The starting design is an antibody Fv that sits against a largely helical surface of its target, a HEPN AbiU2-like domain-containing protein.

Target sequence: MTKSEHELFETWYQDYKLSLADAIKPALEPMNRQKATYLLIRAIDKLESNVAVSLINLFDGMYFFTHLLNRLLEDMKNNMIALNMNLEM

Starting design: VH: QVQLQESGPGLVKPSETLSLTCTVSGYSKRPFIPYGWIRQPPGKGLEWIGSIFRGGYTEYNPSLKTRVTISVDTSKNQFSLKLSSVTAADTAVYYCARGSLSFLPVDDDDDDGKPIWGQGTMVTVSS VL: QSALTQPPSASGSPGQSVTISCTGTSSDDDGFFAVSWYQQHPGKAPKLMIYEVSNRPSGVPDRFSGSKSGNTASLTVSGLQAEDEADYYCSSFAGIVAVVFGGGTKLTVL

Predicted starting complex, target first:
Amino acid sequence: MTKSEHELFETWYQDYKLSLADAIKPALEPMNRQKATYLLIRAIDKLESNVAVSLINLFDGMYFFTHLLNRLLEDMKNNMIALNMNLEM
Amino acid sequence: QVQLQESGPGLVKPSETLSLTCTVSGYSKRPFIPYGWIRQPPGKGLEWIGSIFRGGYTEYNPSLKTRVTISVDTSKNQFSLKLSSVTAADTAVYYCARGSLSFLPVDDDDDDGKPIWGQGTMVTVSS
Amino acid sequence: QSALTQPPSASGSPGQSVTISCTGTSSDDDGFFAVSWYQQHPGKAPKLMIYEVSNRPSGVPDRFSGSKSGNTASLTVSGLQAEDEADYYCSSFAGIVAVVFGGGTKLTVL
């Protein structure tokens, strides 16, 4: 992943992380990673985002969805303390 | 109204490449609607071959992966199947399909997620 | 899911109920949250009857129902009618776009 590709992902991710985190909630108790991935695909499809299409074309789709899910789960885990202060989920 | 039509040779010689095209009227611009190929040998069950997103991301049945290529041509609203090194075991009806084969999108205004199948085309592998 | 197992056949008399099972492998797999059932009459493309375990698409009669327990999904056809005689396939989500089908069950109406 080049530096500019990483920056494109990061900008896009910051714009959508809250809505995507909300979308995967049904897959979190109990945790089901395949269901979470499915819910991400459906949520991103609804966005009709040209940036998301560009990101999947730049990355392997398996890598993109795995990275996105891992990033969301890590931010939700780390930000459970910070999210309780700053975000509504 | 979306329709899918398979086209290609109905007879392929052993060891050659099976090549089919699916033409989609009303091709969805939604980026994550999958398009797929499924086959059914005479008297046997359905076998998923592979699927592709509009952006080119593809997954294949592991038993066929070394011989299969699926690609999309967005300018022609088509996606294709190439299956190399065919044998009599590859004789089947070949279906193309659009949409999720296991589930529908949650969006209630959107029929793009419903699976839509072509009518199927018989391909015989014979000398 | 790497494989889905269905009985090769099932039968019932008109008006009865029949249940067809679809079992995933013993190494349980997250994809079983989304199981679909397809009906196929001879010479025709498959038709979606049930999606996401238990949901019916518009136009599918309510005598078709789906359920799941553990690693086994079930299609129940109640009030059997002659037109229900067909092959039935389950399918499961197996990746980003990957799908697996069961081997199929031939339902005979006696």

Every structure here is a computed model, and every binding outcome is a prediction from such models, not a measurement. Numbering runs sequentially along each chain. Binder residues are marked VH or VL, and unmarked residues belong to the target.

VH Phe32 lies against Ile44, Asp45, Ala52 and Ile56, and its backbone hydrogen-bonds to Asp45. Beside it, VH Arg30 forms a salt bridge with Asp45 and VH Pro31 rests on Val53. VH Phe53 meets Ile41, and VH Tyr57 meets Gly61. VH Phe103, VL Phe33 and VL Glu52 gather around Tyr38, while VL Phe93 touches Gln34 and VL Ile96 reaches Ile41, Met62 and Phe65.

## Design 1: VH 32 and 33

Q: If the starting design acquires VH phenylalanine 32 to aspartate and VH isoleucine 33 to valine, which way does binding move?

A: Sharply downward, by prediction. VH Ile33 only grazes Asp45, but VH Phe32 covers a hydrophobic patch. Aspartate removes that ring and brings negative charge near Asp45, a plausible cause, although the variant cannot be placed reliably on the target. Neither swap is kept.

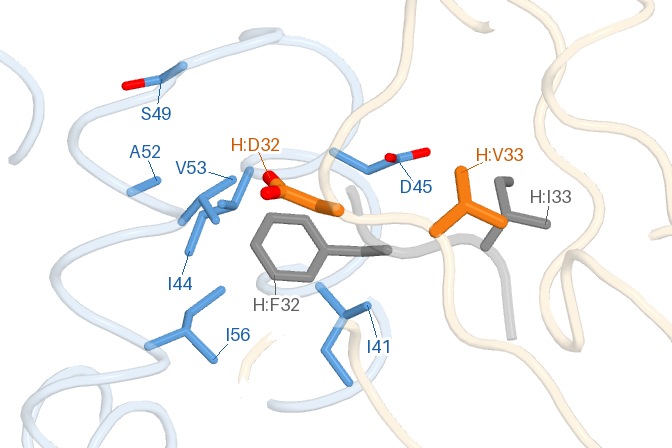
VH phenylalanine 32 to aspartate and VH isoleucine 33 to valine, with old side chains gray, new ones orange, and target residues including Ile44, Asp45 and Ile56 blue. Only one of the repeated predictions is pictured each time, with dashes for its possible hydrogen bonds; only those that persist from model to model count as bonds in the text.

## Design 2: VH 55 and VL 30

Q: With VH glycine 55 to serine and VL aspartate 30 to glycine, is the complex more or less stable?

A: About equally stable in the model. VH 55 skims Asn57, and VL 30 skims Asn32 and Gln34, both before and after, so probably little is at stake. The starting design stays.

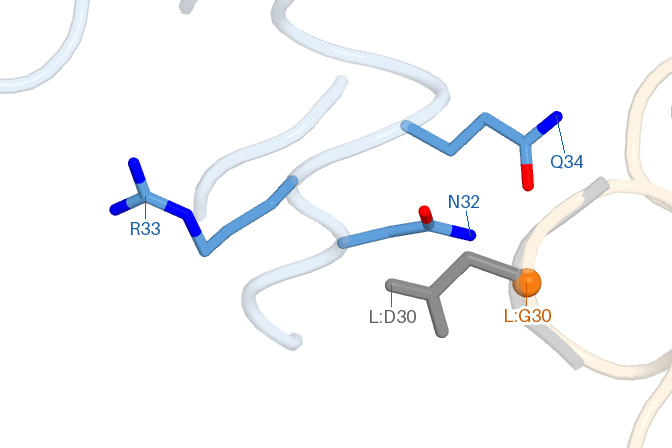
VL aspartate 30 to glycine, beside target Asn32, Arg33 and Gln34.

## Design 3: VH 30 and VL 52

Q: Are VH arginine 30 to leucine and VL glutamate 52 to arginine likely to hurt the interaction?

A: Yes, they are predicted to hurt it. Leucine cannot replace the salt bridge from VH Arg30 to Asp45, and the VL swap reverses the charge of a hydrogen-bond partner of Tyr38. Either could matter, but there is no dependable model of the new contacts. Both are dropped.

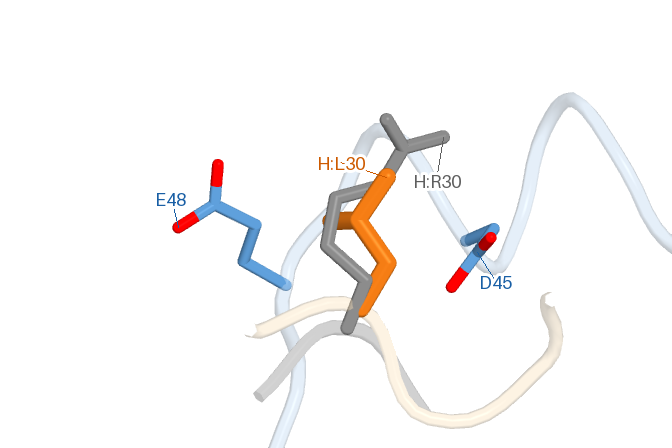
VH arginine 30 to leucine, with target Asp45 and Glu48.

## Design 4: VL 30 and 55

Q: Would you expect VL aspartate 30 to glycine and VL asparagine 55 to glutamate to loosen the binder's hold?

A: No, the predicted hold is about the same. VL 30 goes from brushing Asn32 to making a backbone hydrogen bond with it, to no evident benefit. VL 55 has no lasting target contact in either form. The starting design remains the best design so far.

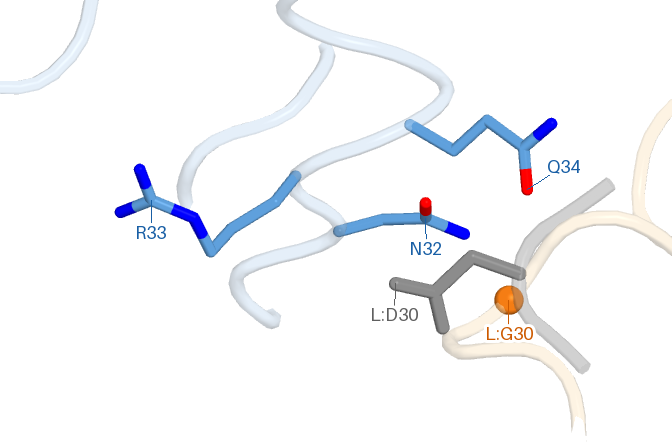
VL aspartate 30 to glycine, with target Asn32, Arg33 and Gln34.

## Design 5: VH 32 and 104

Q: If the binder carries VH phenylalanine 32 to tryptophan and VH leucine 104 to valine, does binding get stronger?

A: Yes, computed binding strengthens. Tryptophan keeps Ile44, Asp45 and Ile56, gives up Ala52 and extends to Ile41, Val53 and Phe65. It also hydrogen-bonds to Asp45. A broad ring with an NH donor seems well suited to a hydrophobic patch bordered by an acid. VH 104 loses its faint contact with Tyr38 and Arg42.

The binder shifts, bringing VH Pro31 onto Ile56, VH Phe53 onto Met62 and VL Glu52 onto Arg42, while VL Ile96 leaves Ile41 and Phe65. The swaps are not tested separately, and both carry forward in the best design so far.

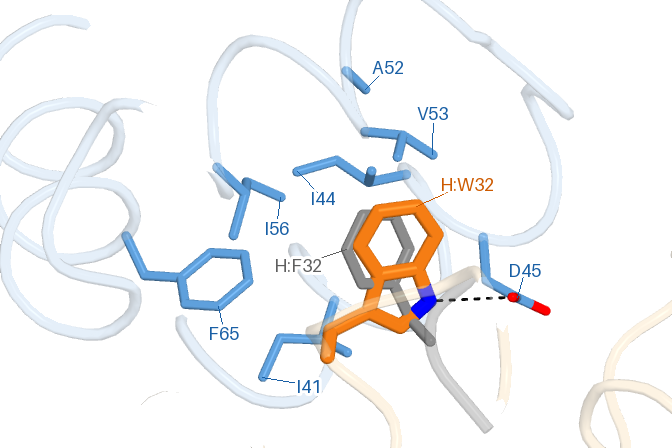
VH phenylalanine 32 to tryptophan, among target Ile41, Ile44, Asp45, Val53, Ile56 and Phe65.

## Design 6: VH 103 and VL 33

Q: What consequence do VH phenylalanine 103 to tryptophan and VL phenylalanine 33 to leucine have for binding?

A: Predicted binding probably becomes weaker. VH 103 moves from Ile41 and Arg42 to Gln34, Lys35 and Tyr38, while VL 33 leaves Lys35 and Tyr38 for Pro30. In the shifted complex, VH Arg30 loses its salt bridge and approaches the similarly charged Arg42. Resizing these side chains may upset the wider fit, and neither swap is kept.

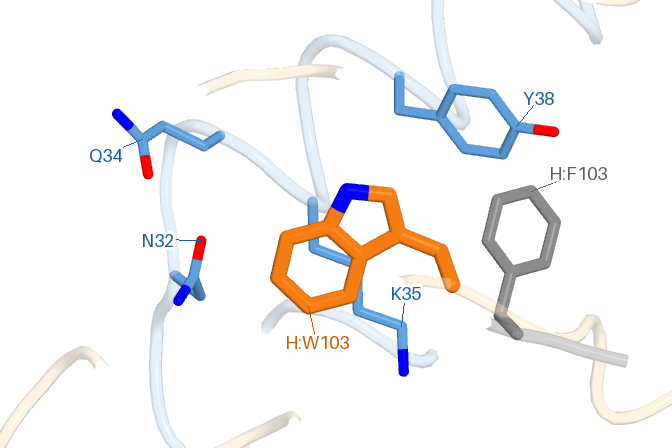
VH phenylalanine 103 to tryptophan near target Gln34, Lys35 and Tyr38, with the old binder overlaid on the new pose.

## Design 7: VH 57 and 101

Q: Suppose the best design so far acquires VH tyrosine 57 to aspartate and VH leucine 101 to histidine. Which way does binding move?

A: Probably downward, according to the model. VH Asp57 still touches Met62 and adds a hydrogen bond to its backbone, but it sits near Asp60, where repulsion may outweigh that gain. VH 101 has no regular target partner before or after. Both swaps are set aside.

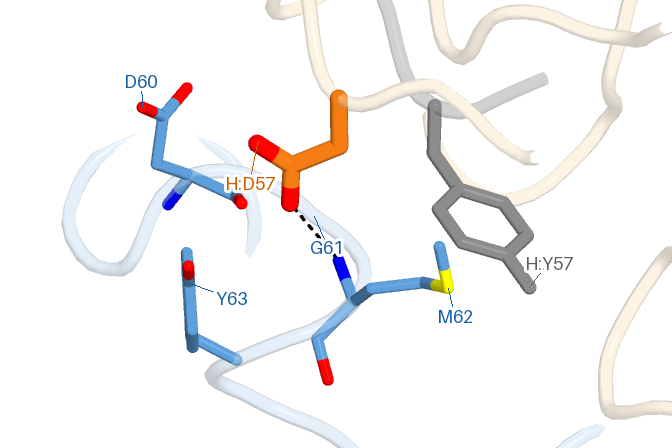
VH tyrosine 57 to aspartate, beside target Asp60, Gly61 and Met62.

## Design 8: VH 32 and VL 30

Q: If VH tryptophan 32 to phenylalanine and VL aspartate 30 to glycine go in, is the complex more or less stable?

A: Less stable, by prediction. The smaller ring loses Ile41 and Phe65, and the binder shifts, pulling VH Pro31 off Ile56 and VH Phe53 off Met62. The VL swap, tolerated earlier, now removes a salt bridge to Lys35, so both may contribute. Neither is retained.

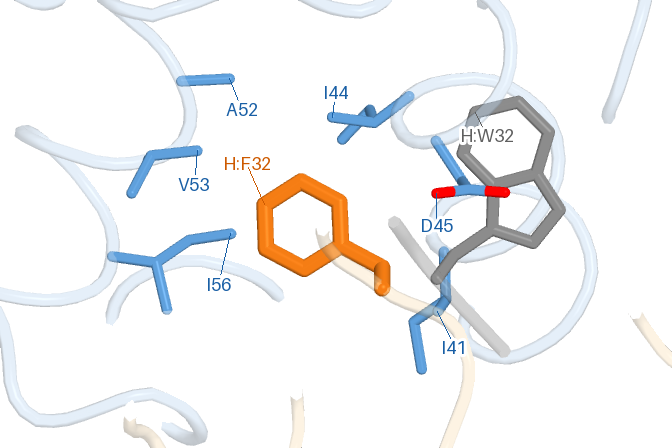
VH tryptophan 32 to phenylalanine near target Ile41, Ile44, Asp45 and Ile56, with the old binder overlaid on the new pose.

## Design 9: VH 32 and 107

Q: Is pairing VH tryptophan 32 to phenylalanine with VH aspartate 107 to serine likely to hurt the interaction?

A: Yes, the modelled interaction suffers. VH 32 again loses Ile41 and Phe65, and here its hydrogen bond to Asp45 too. VH 107 gives up only a glancing touch on Glu48. The same decline with different companion swaps suggests that tryptophan matters. The best design so far stands.

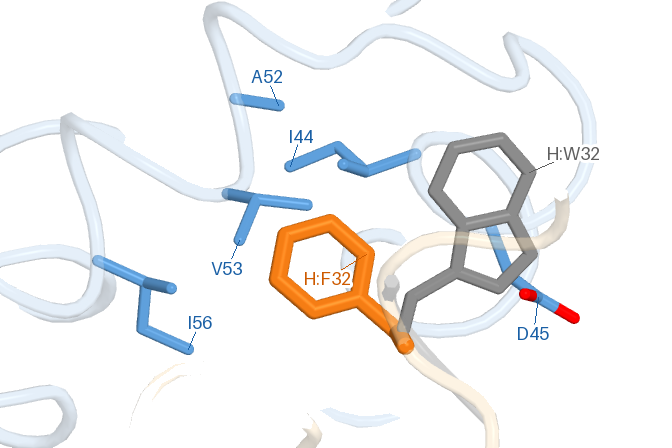
VH tryptophan 32 to phenylalanine near target Ile44, Asp45, Val53 and Ile56, with the old binder overlaid on the new pose.

## Design 10: VH 101 and VL 31

Q: Would you expect VH leucine 101 to serine and VL glycine 31 to proline to loosen the hold?

A: Yes, the predicted hold loosens greatly. The binder shifts, but neither position steadily engages the target before or after, so the contacts do not explain it. Proline may restrict a loop shape that glycine allows. Both swaps are discarded.

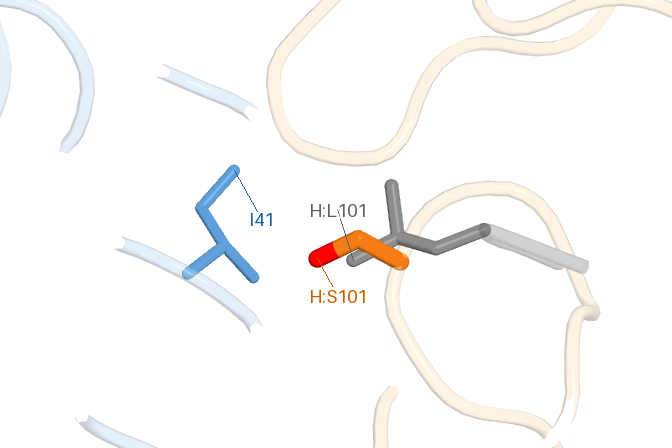
VH leucine 101 to serine and target Ile41, with the old binder overlaid on the new pose.

## Design 11: VH 31 and VL 93

Q: With VH proline 31 to serine and VL phenylalanine 93 to serine, does binding get stronger?

A: No, it is predicted to weaken instead. VH 31 trades Val53 and Ile56 for a hydrogen bond to Asn57, and VL 93 lets go of Gln34 and Tyr38. VH Trp32 also loses Ile44, Val53 and its hydrogen bond to Asp45. Small polar side chains seem unable to replace the lost packing, and neither is kept.

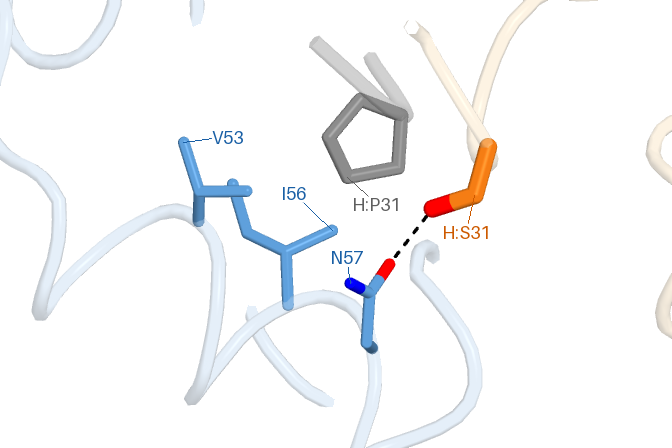
VH proline 31 to serine, with target Val53, Ile56 and Asn57.

## Design 12: VH 102 and VL 31

Q: What do VH serine 102 to asparagine and VL glycine 31 to aspartate do to binding?

A: Computed binding becomes stronger. The longer VH Asn102 rests against Tyr38, where serine has no steady contact. That may explain the gain, though an indirect effect of VL 31, which stays clear of the target, cannot be excluded. Both swaps join the best design so far.

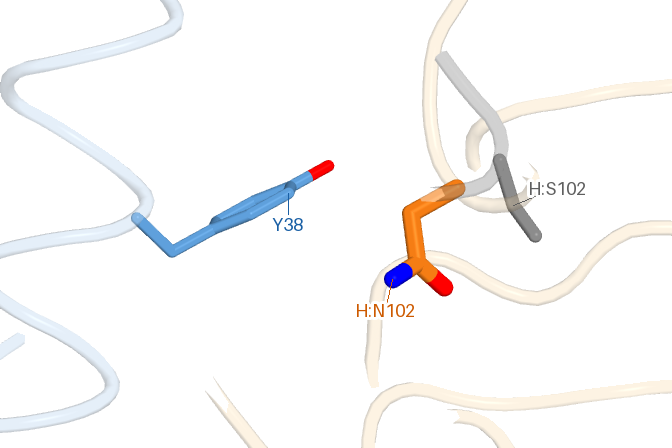
VH serine 102 to asparagine, beside target Tyr38.

## Design 13: VH 31 and 102

Q: If the best design so far takes on VH proline 31 to arginine and VH asparagine 102 to glycine, where does binding go?

A: Steeply downward, in the prediction. VH 31 gains a backbone hydrogen bond to Asp45 but leaves Val53 and Ile56, and VH 102 loses Tyr38. The binder shifts, and VH Trp32 loses Phe65 and its own hydrogen bond to Asp45. As in design 11, removing the compact, rigid proline may unsettle its neighbour. Neither swap stays.

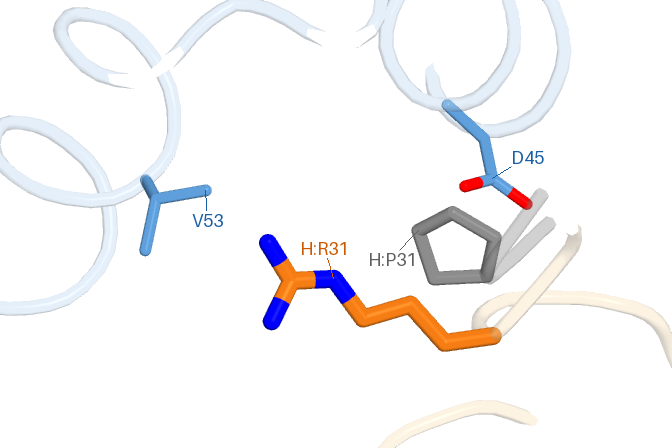
VH proline 31 to arginine near target Asp45 and Val53, with the old binder overlaid on the new pose.

## Design 14: VH 55 and VL 93

Q: Do VH glycine 55 to leucine and VL phenylalanine 93 to leucine make the complex more or less stable?

A: It is predicted to be about equally stable. VH 55 goes from grazing Asp60 to resting on Gly61. VL Leu93 loses Gln34 and Lys35 but, unlike serine, holds on to Tyr38. That contact may suffice, or the swaps may offset each other. Neither is adopted.

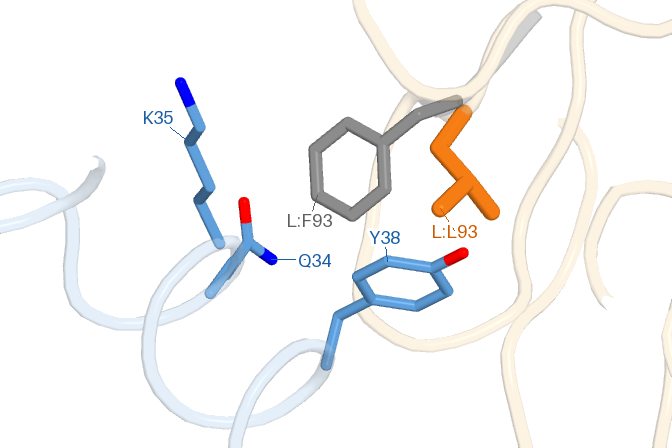
VL phenylalanine 93 to leucine, with target Gln34, Lys35 and Tyr38.

## Design 15: VH 57 and 106

Q: Are VH tyrosine 57 to phenylalanine and VH valine 106 to asparagine likely to hurt the interaction?

A: Yes, they are expected to hurt it. VH 57 keeps Met62 despite losing its hydroxyl. VH 106 keeps its backbone hydrogen bond to Asp45 but exchanges packing against Lys46 and Glu48 for a hydrogen bond to Glu48. Valine may better suit the carbon stems of those charged residues, though the missing hydroxyl could also count. Both swaps are dropped.

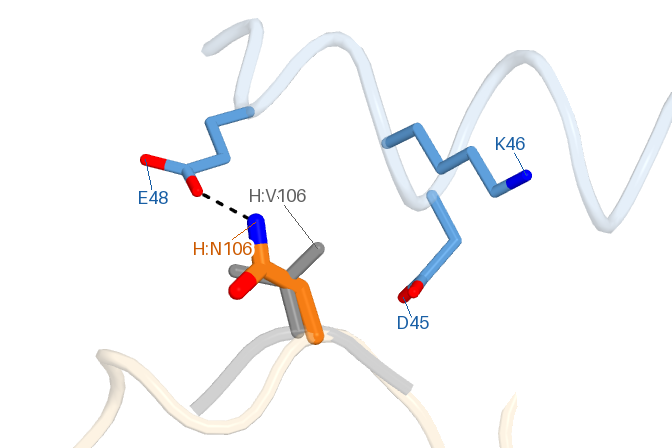
VH valine 106 to asparagine, beside target Asp45, Lys46 and Glu48.

## What the target wants

Design 12 is the best overall, with far better predicted binding than the start and an interface modelled with moderate confidence. It carries VH phenylalanine 32 to tryptophan, VH serine 102 to asparagine, VH leucine 104 to valine and VL glycine 31 to aspartate.

Final design: VH: QVQLQESGPGLVKPSETLSLTCTVSGYSKRPWIPYGWIRQPPGKGLEWIGSIFRGGYTEYNPSLKTRVTISVDTSKNQFSLKLSSVTAADTAVYYCARGSLNFVPVDDDDDDGKPIWGQGTMVTVSS VL: QSALTQPPSASGSPGQSVTISCTGTSSDDDDFFAVSWYQQHPGKAPKLMIYEVSNRPSGVPDRFSGSKSGNTASLTVSGLQAEDEADYYCSSFAGIVAVVFGGGTKLTVL

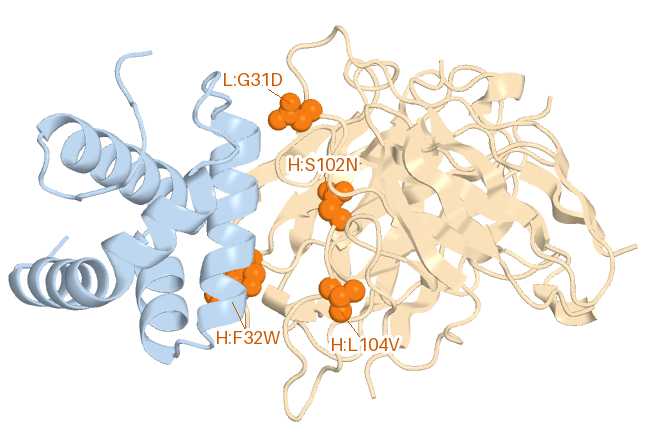
The whole final complex, with the target pale blue, the binder pale orange and side chains that differ from the start as orange spheres.

Because the swaps come in pairs, preferences at single positions are inferences. The predictions favor tryptophan at VH 32, spanning Ile41, Ile44, Val53, Ile56 and Phe65 while hydrogen-bonding to Asp45. Beside it they favor proline at VH 31 for packing and arginine at VH 30 to pair with Asp45.

Around Tyr38, they favor phenylalanines at VH 103 and VL 33, asparagine at VH 102, a hydrophobic residue at VL 93, and glutamate at VL 52, which also pairs with Arg42. VH Phe53 and VH Tyr57 supply rings against Met62, and VH Val106 supplies nonpolar contact with Lys46 and Glu48.

The predictions argue against acids at VH 32 or VH 57, near Asp45 and Asp60, and possibly against proline at VL 31. They also discourage trading established packing for a polar side chain, even one that gains a hydrogen bond.